Substitutions in a minibinder against putative regulatory protein B0H94_103155

The starting design was a 65-residue minibinder that sat with its second and third helices against the strands and flanking helices of its target, putative regulatory protein B0H94_103155 from Salsuginibacillus. All structures and binding effects were computed, and none was checked by experiment.

Target sequence: MNEKPINLGFGNMMPPGRIVSIVNSDSAPTKRLIQEARDRKMLIDVTNGRKTRSIILADSDHVILSAIQPETVAQRLHTTDEEE

Starting binder sequence: SVRDIAAESRELVRVAGPSRPVQMALEVVEDMVAKGDPFARTAAELLLGFLRPFDRRRRAAEARQ

Structure prediction before any mutation:
């Protein structure tokens, strides 16, 4: 398991053990989830105005929007495990 | 299969009781699987990987009581 913080864009780092999953931004359930998080002030937008490509779901009930592709974020979760 | 991974996640959520972030993640993952989203397998694997260690840790804590 990777224990190093994951860069979600522009230096915004997150512990990987807090991530429930990573999903893309183009589904209706995803849009509802984002709006609910915004309404509860639990939405963390780290896209810096760029297109949202990943929605990271945290076990703290936060929703993080990132401009990094979901495949790239997932790769960062596994970067050191394959060396073993 | 991706459907098997999602089904295991659904069962773990059923047994452990859903928290909001887990329930929402499961709903999105299930939708991605149904639509054949190319990222669906990775999202499902991440969710399952979160659920398995959490469930183990919770069960271990209960056993100590």
């Amino acid at each position: 398991m990777n224990e190093k913080p994951i860069n979600l864009g522009f230096g915004n780092m997150m512990p990987p053990g807090r991530i429930v999953s990573i999903v893309n931004s183009d589904s209706a359930p995803t849009k509802r989830l984002i709006q609910e998080a915004r309404d509860r002030k639990m939405l963390i937008d780290v896209t810096n105005g760029r297109k949202t490509r990943s929605i990271i779901l945290a076990d703290s009930d936060h929703v993080i929007l990132s401009a990094i592709q979901p495949e790239t974020v997932a790769q960062r979760l596994h970067t050191t495990d394959e060396e073993e | 299969s991706v459907r098997d991974i999602a089904a295991e996640s659904r069962e773990l959520v059923r047994v452990a009781g859903p928290s909001r972030p887990v329930q929402m993640a499961l709903e999105v993952v299930e939708d991605m699987v149904a639509k054949g989203d190319p990222f669906a397998r990775t999202a499902a694997e991440l969710l399952l990987g979160f659920l398995r260690p959490f469930d183990r840790r919770r069960r271990a804590a209960e056993a100590r009581q």

In binder helix 2, Arg20 formed salt bridges with target Glu36 and Asp61 near target Arg40, while Val28 and Met32 covered target Val23. In helix 3, Phe39, Ala43, Leu46 and Phe50 lined the target strand from Val20 to Ile22. All substitutions below were in the binder.

Design 1. p.Val28Thr replaced a helix 2 valine that packed against target Val23 and Pro29. Predicted affinity was essentially unchanged, and valine was kept. Threonine touched target Val23 and Leu33, its similar branched shape probably making it an adequate stand-in.

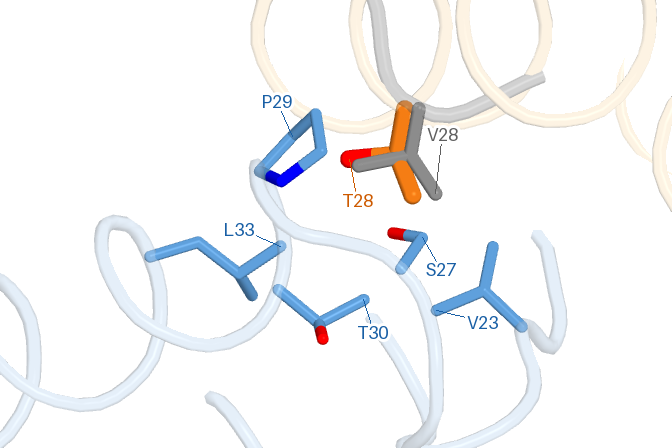
p.Val28Thr near target Val23, Pro29 and Leu33, with the old side chain gray, the new one orange and target residues blue. The close-ups each come from a single predicted structure, whose polar contacts are dashed; the text goes by what most predictions agree on, which may be fewer bonds.

Design 2. p.Leu47Thr and p.Phe50Glu altered helix 3, where Leu47 grazed target Val20 and Ser21, and Phe50 lay against target Val20 and Asp59. Computed binding went down, and the pair was dropped. No reliable pose emerged. A carboxylate beside target Asp59 may have been repelled, although the two effects were not separated.

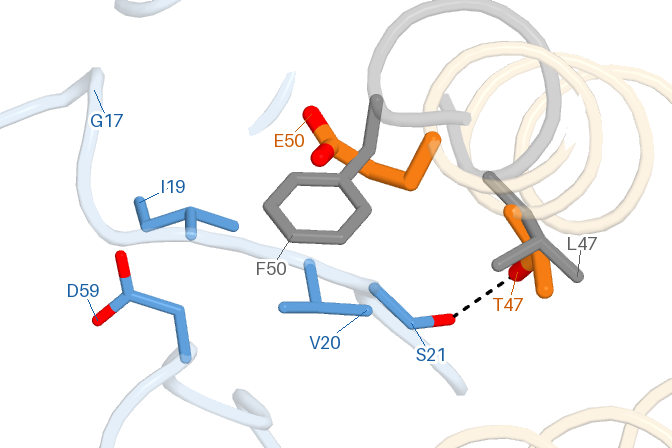
p.Leu47Thr and p.Phe50Glu near target Val20, Ser21 and Asp59.

Design 3. p.Pro21Ala removed a helix 2 proline resting on target Asp59 and Asp61. The modelled interaction stayed about as strong, so proline remained. Alanine made a backbone hydrogen bond to target Asp61, while binder Arg20 lost its salt bridge to that residue; the gain and loss may have cancelled.

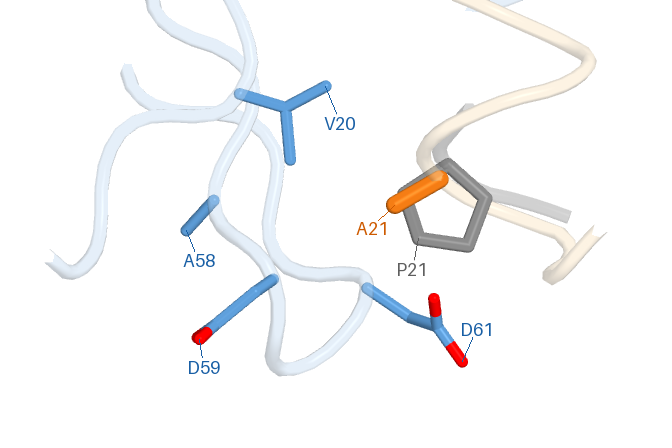
p.Pro21Ala near target Asp59 and Asp61.

Design 4. p.Ala43Trp and p.Leu46Gln changed the middle of helix 3. Ala43 had a backbone hydrogen bond to target Ser21, and Leu46 contacted target Ser21, Ile22 and Leu77. Predicted affinity fell sharply, and neither was retained. The binder could not be placed with confidence. Tryptophan may have crowded the strand, and glutamine may have suited the hydrophobic patch poorly.

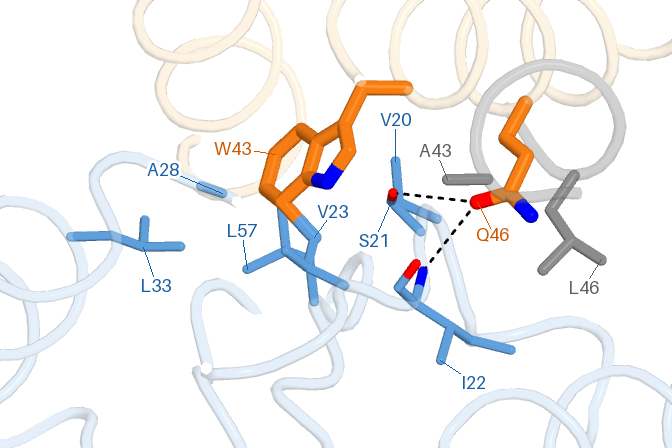
p.Ala43Trp and p.Leu46Gln near target Ser21, Ile22 and Val23.

Design 5. p.Pro21Ile, p.Val29Tyr, p.Ala43Asp and p.Leu47Lys spanned both interface helices. Pro21 had rested on target Asp59 and Asp61, Ala43 had hydrogen-bonded to target Ser21, and Val29 and Leu47 had brushed the same serine. This design was expected to be a much weaker binder and was discarded. Its pose was uncertain. Added bulk and charge along the strand were plausible causes, but no single substitution could be blamed.

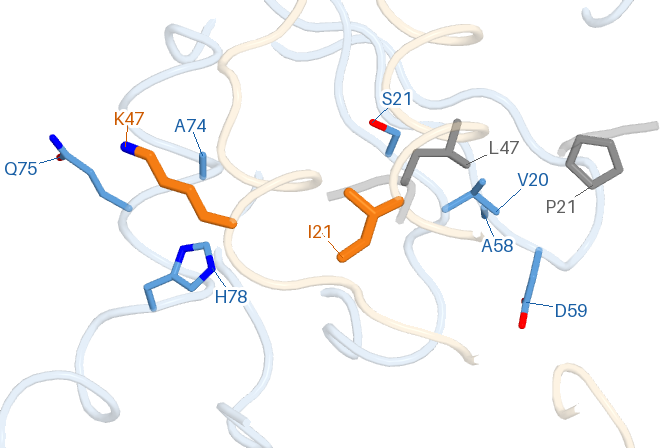
p.Pro21Ile and p.Leu47Lys, overlaid on the earlier pose, near target Val20, Ser21 and Asp59.

Design 6. p.Phe50Leu exchanged the aromatic ring lying against target Val20 and Asp59 for an aliphatic side chain. The modelled interaction became far weaker, and phenylalanine stayed. With no dependable pose after this lone change, hydrophobicity alone appeared insufficient; the ring's size or flat shape probably mattered.

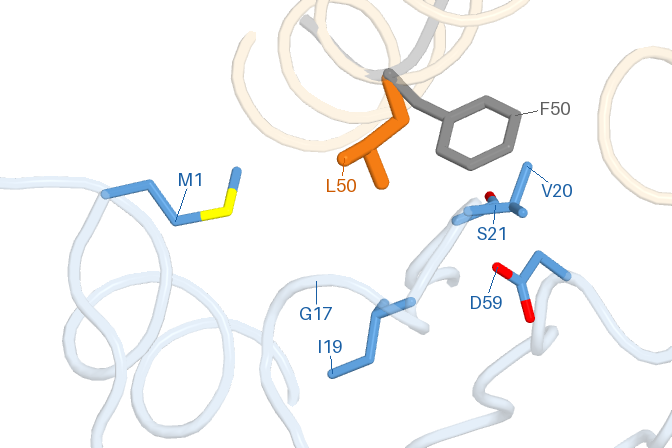
p.Phe50Leu near target Ile19, Val20 and Asp59.

Design 7. p.Phe39Val and p.Arg57Glu lay toward opposite ends of helix 3. Phe39 had packed against target Ile22, Pro70, Glu71 and Ala74, whereas Arg57 had no persistent target contact. Computed binding went up substantially, making this the best design so far. Val39 kept only target Pro70 and Glu71, and Glu57 made no steady contact. Elsewhere, binder Ser19 gained a hydrogen bond to target Asp61, Pro21 reached target Leu57 and Arg40, and Arg20 no longer lay close to target Arg40. Relief of that repulsion may have helped, but neither substitution could be credited individually.

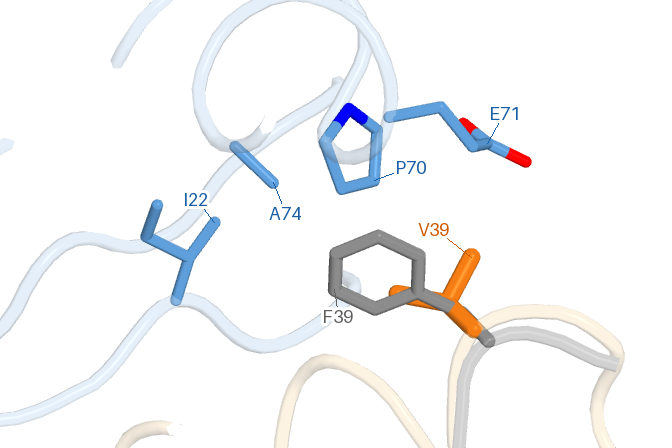
p.Phe39Val near target Ile22, Pro70, Glu71 and Ala74.

Design 8. p.Ala43Trp and p.Leu47Ala enlarged the residue hydrogen-bonded to target Ser21 and shortened one skimming target Val20 and Ser21. Predicted affinity fell steeply, and design 7 remained the reference. No trustworthy pose was obtained. Trimming the neighboring leucine had not accommodated tryptophan, consistent with tight space at position 43, although losing Leu47 could itself have been costly.

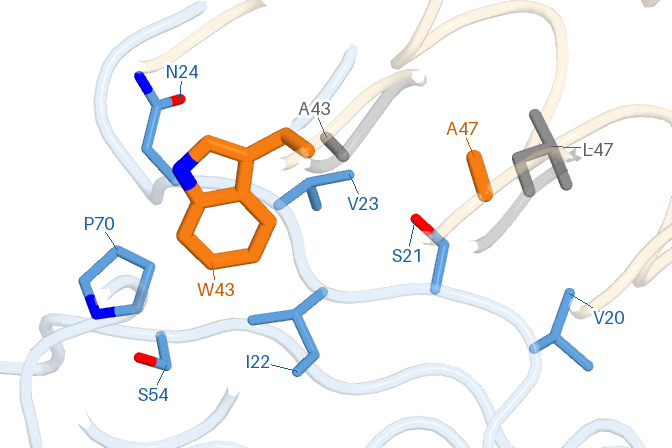
p.Ala43Trp and p.Leu47Ala, overlaid on the earlier pose, near target Val20, Ser21 and Ile22.

Design 9. p.Arg20Gln neutralized a helix 2 residue that formed a salt bridge with target Glu36. The substitution was expected to enhance affinity and was carried forward. Glutamine only grazed target Glu36, and binder Pro21 lost contact with target Arg40. These losses did not explain the gain, although a neutral residue may have been better suited to a patch of mixed charge.

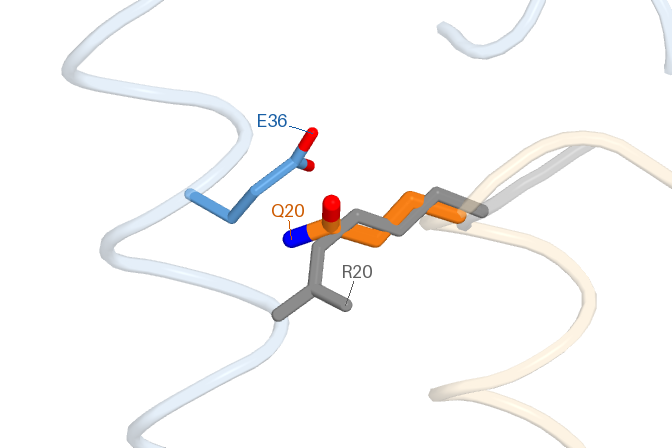
p.Arg20Gln beside target Glu36.

Design 10. p.Val22Ala, p.Met24Gln, p.Val29Thr and p.Asp37Ser affected helix 2 and the following loop. Met24 had packed against target Arg32, Leu33 and Glu36, and Asp37 had hydrogen-bonded to target Asn24. Val22 had lightly touched target Val20, Leu57 and Asp61, and Val29 target Ser21 and Val23. Computed binding went down markedly, so design 9 stood. The complex had no well-defined pose, perhaps because hydrophobic surface was removed at several sites at once.

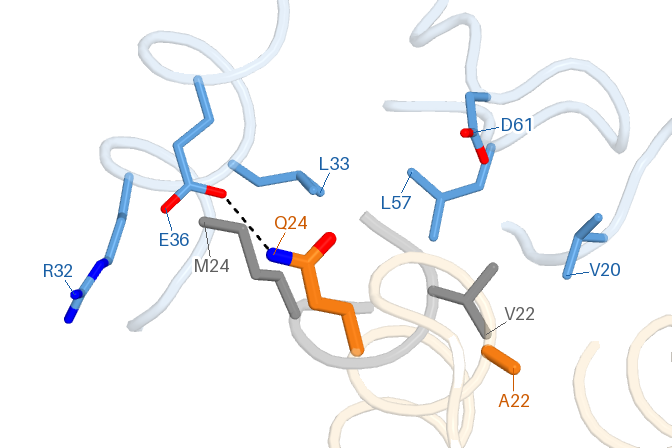
p.Val22Ala and p.Met24Gln near target Arg32, Leu33, Glu36 and Leu57.

Design 11. p.Met32Phe put a ring in place of the helix 2 methionine covering target Val23 and Asn24. The result was expected to be a far weaker binder, and methionine was kept. No convincing placement was found, suggesting that a rigid ring could not fit where the flexible chain had.

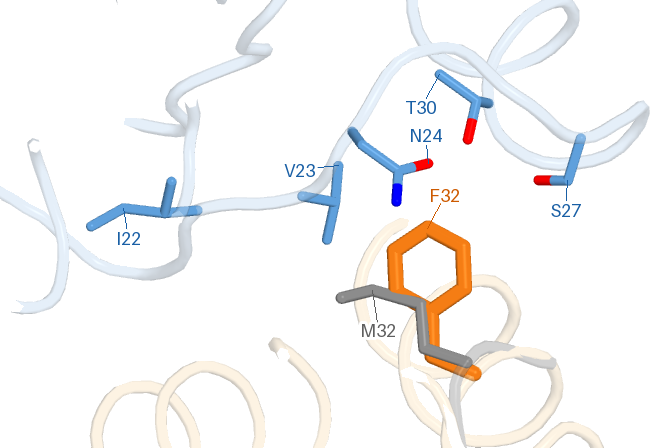
p.Met32Phe near target Val23 and Asn24.

Design 12. p.Ala25Leu enlarged a helix 2 residue that only just reached target Val23, Leu33 and Leu57. Predicted affinity held roughly level, and the substitution was not adopted at this stage. Leucine packed against target Val20, Ser21, Val23 and Leu57, while binder Met32 lost target Asn24. The site apparently had room, but filling it brought no clear benefit.

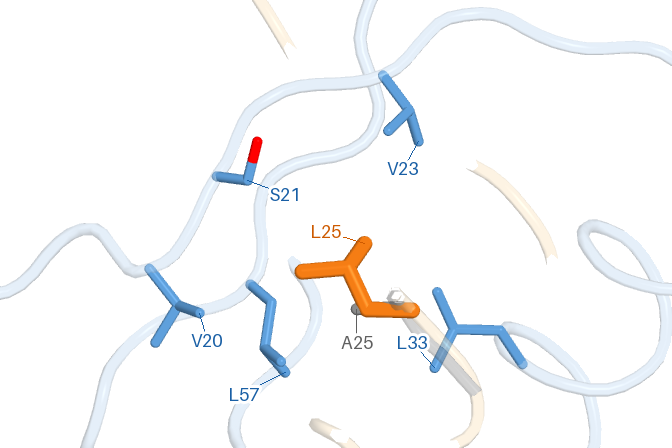
p.Ala25Leu near target Val20, Ser21, Val23 and Leu57.

Design 13. p.Lys35Met removed a charge from the end of helix 2, where lysine made marginal contact with target Ser27. The modelled interaction got much weaker, and lysine was retained. The pose became unreliable, an effect that so slight an original contact did not explain.

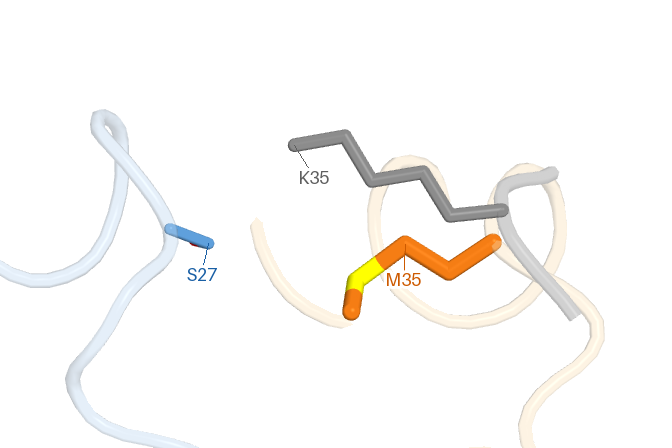
p.Lys35Met beside target Ser27.

Design 14. p.Gly17Arg, p.Ala25Leu, p.Val39Phe and p.Pro53Arg were combined. Loop residue Gly17 and helix 3 residue Pro53 had no steady target contacts, Ala25 had grazed target Val23, Leu33 and Leu57, and Val39 had touched target Pro70 and Glu71. Predicted affinity rose, and this became the best design so far. Leu25 packed as in design 12, Phe39 regained target Ile22 and Ala74, Arg53 brushed target Ile19, and Arg17 made no lasting contact. Binder Met32 lost target Asn24, Thr42 lost target Ala74, and Leu47 lost a backbone hydrogen bond with target Val20. Fuller hydrophobic packing may have outweighed these losses, but Leu25 alone had been neutral and the other substitutions were not isolated.

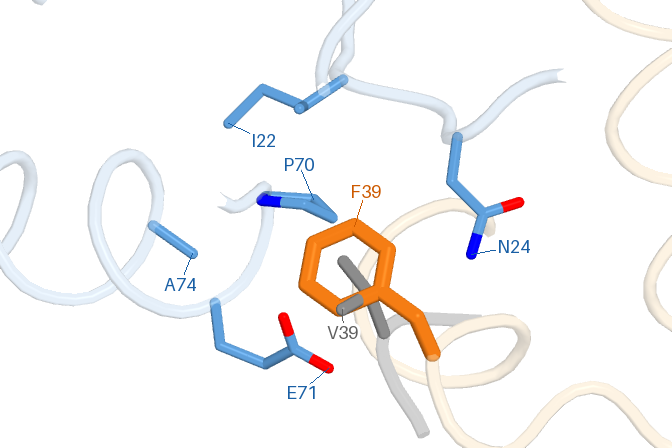
p.Val39Phe near target Ile22, Pro70, Glu71 and Ala74.

Design 15. p.Val28His introduced a polar ring where valine packed against target Val23, Pro29 and Thr30. The change was expected to reduce affinity and was not kept. Histidine preserved those contacts and added hydrogen bonds to target Ser27, Thr30 and the Asn24 backbone. These may not have repaid the cost of burying a larger polar group in a site that suited valine and threonine.

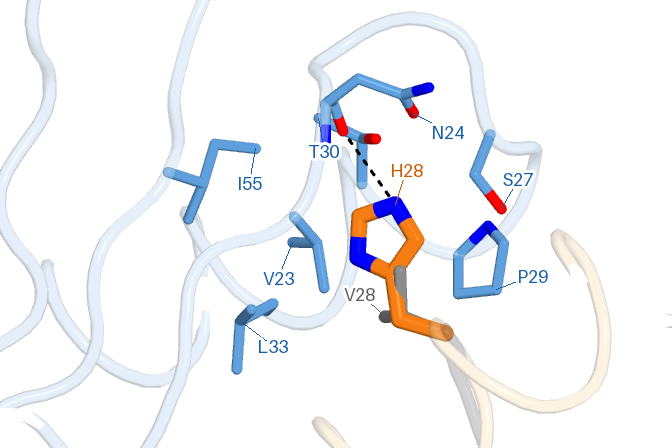
p.Val28His near target Val23, Asn24, Ser27, Pro29 and Thr30.

Design 16. p.Ser19Asn, p.Pro21Arg, p.Leu25Met and p.Asp37Thr altered helix 2 and its flanking loops. Ser19 and Asp37 had hydrogen-bonded to target Asp61 and Asn24, respectively; Pro21 had contacted target Leu57 and Asp61, and Leu25 target Val20, Ser21, Val23 and Leu57. Computed binding went down, leaving design 14 in place. Asn19 kept its hydrogen bond, Thr37 did not, and Met25 traded target Val20 for Leu33. Arg21 packed more widely and formed a salt bridge with target Glu36, but approached target Arg40. That repulsion or the lost hydrogen bond could have contributed.

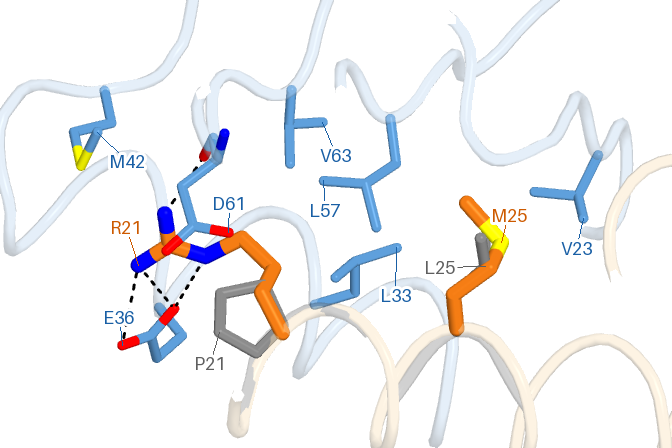
p.Pro21Arg and p.Leu25Met near target Leu33, Glu36, Leu57 and Asp61.

Design 17. p.Ser19Gln, p.Pro21Ala, p.Leu46Arg and p.Phe50Ile changed two residues contacting target Asp61, the leucine on target Ser21, Ile22 and Leu77, and the ring on target Val20. Predicted affinity fell heavily, and the set was discarded. No credible pose resulted. Ala21 had been tolerated earlier, so a charge in the hydrophobic patch and loss of the ring were likelier causes.

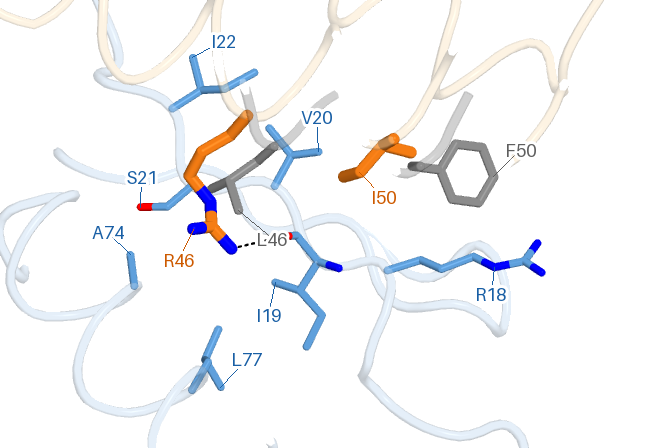
p.Leu46Arg and p.Phe50Ile near target Val20, Ile22 and Leu77.

Design 14 was the best overall, with a confidently modelled interface and far higher predicted affinity than the start. It carried p.Gly17Arg, p.Arg20Gln, p.Ala25Leu, p.Pro53Arg and p.Arg57Glu, with Phe39 restored.

Final binder sequence: SVRDIAAESRELVRVARPSQPVQMLLEVVEDMVAKGDPFARTAAELLLGFLRRFDRERRAAEARQ

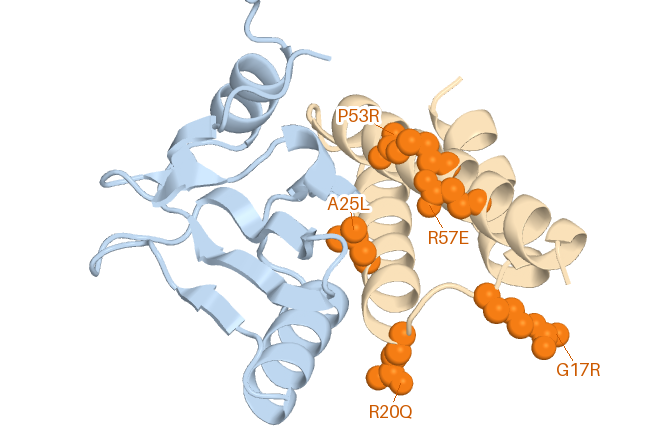
The final complex, with the target pale blue, the binder pale orange and side chains differing from the start as orange spheres.

The predictions favored hydrophobic coverage of the target strand from Val20 to Val23. Single substitutions supported aromatic Phe50 on target Val20, flexible Met32 on target Val23, and a compact, branched residue at binder position 28. Combined substitutions suggested keeping Ala43 small beside target Ser21, Leu46 nonpolar against target Ile22 and Leu77, and Met24 against target Leu33. Binder position 25 accepted alanine or leucine, and position 39 valine or phenylalanine.

At the edges, the models favored glutamine over arginine at binder position 20 and retention of Lys35, and the best design kept hydrogen bonds from Ser19 to target Asp61 and from Asp37 to target Asn24. They argued against bulky rings at binder positions 28, 32 and 43 and, less certainly, against charges along the strand or positive charge near target Arg40. Extra contacts alone did not ensure stronger predicted binding.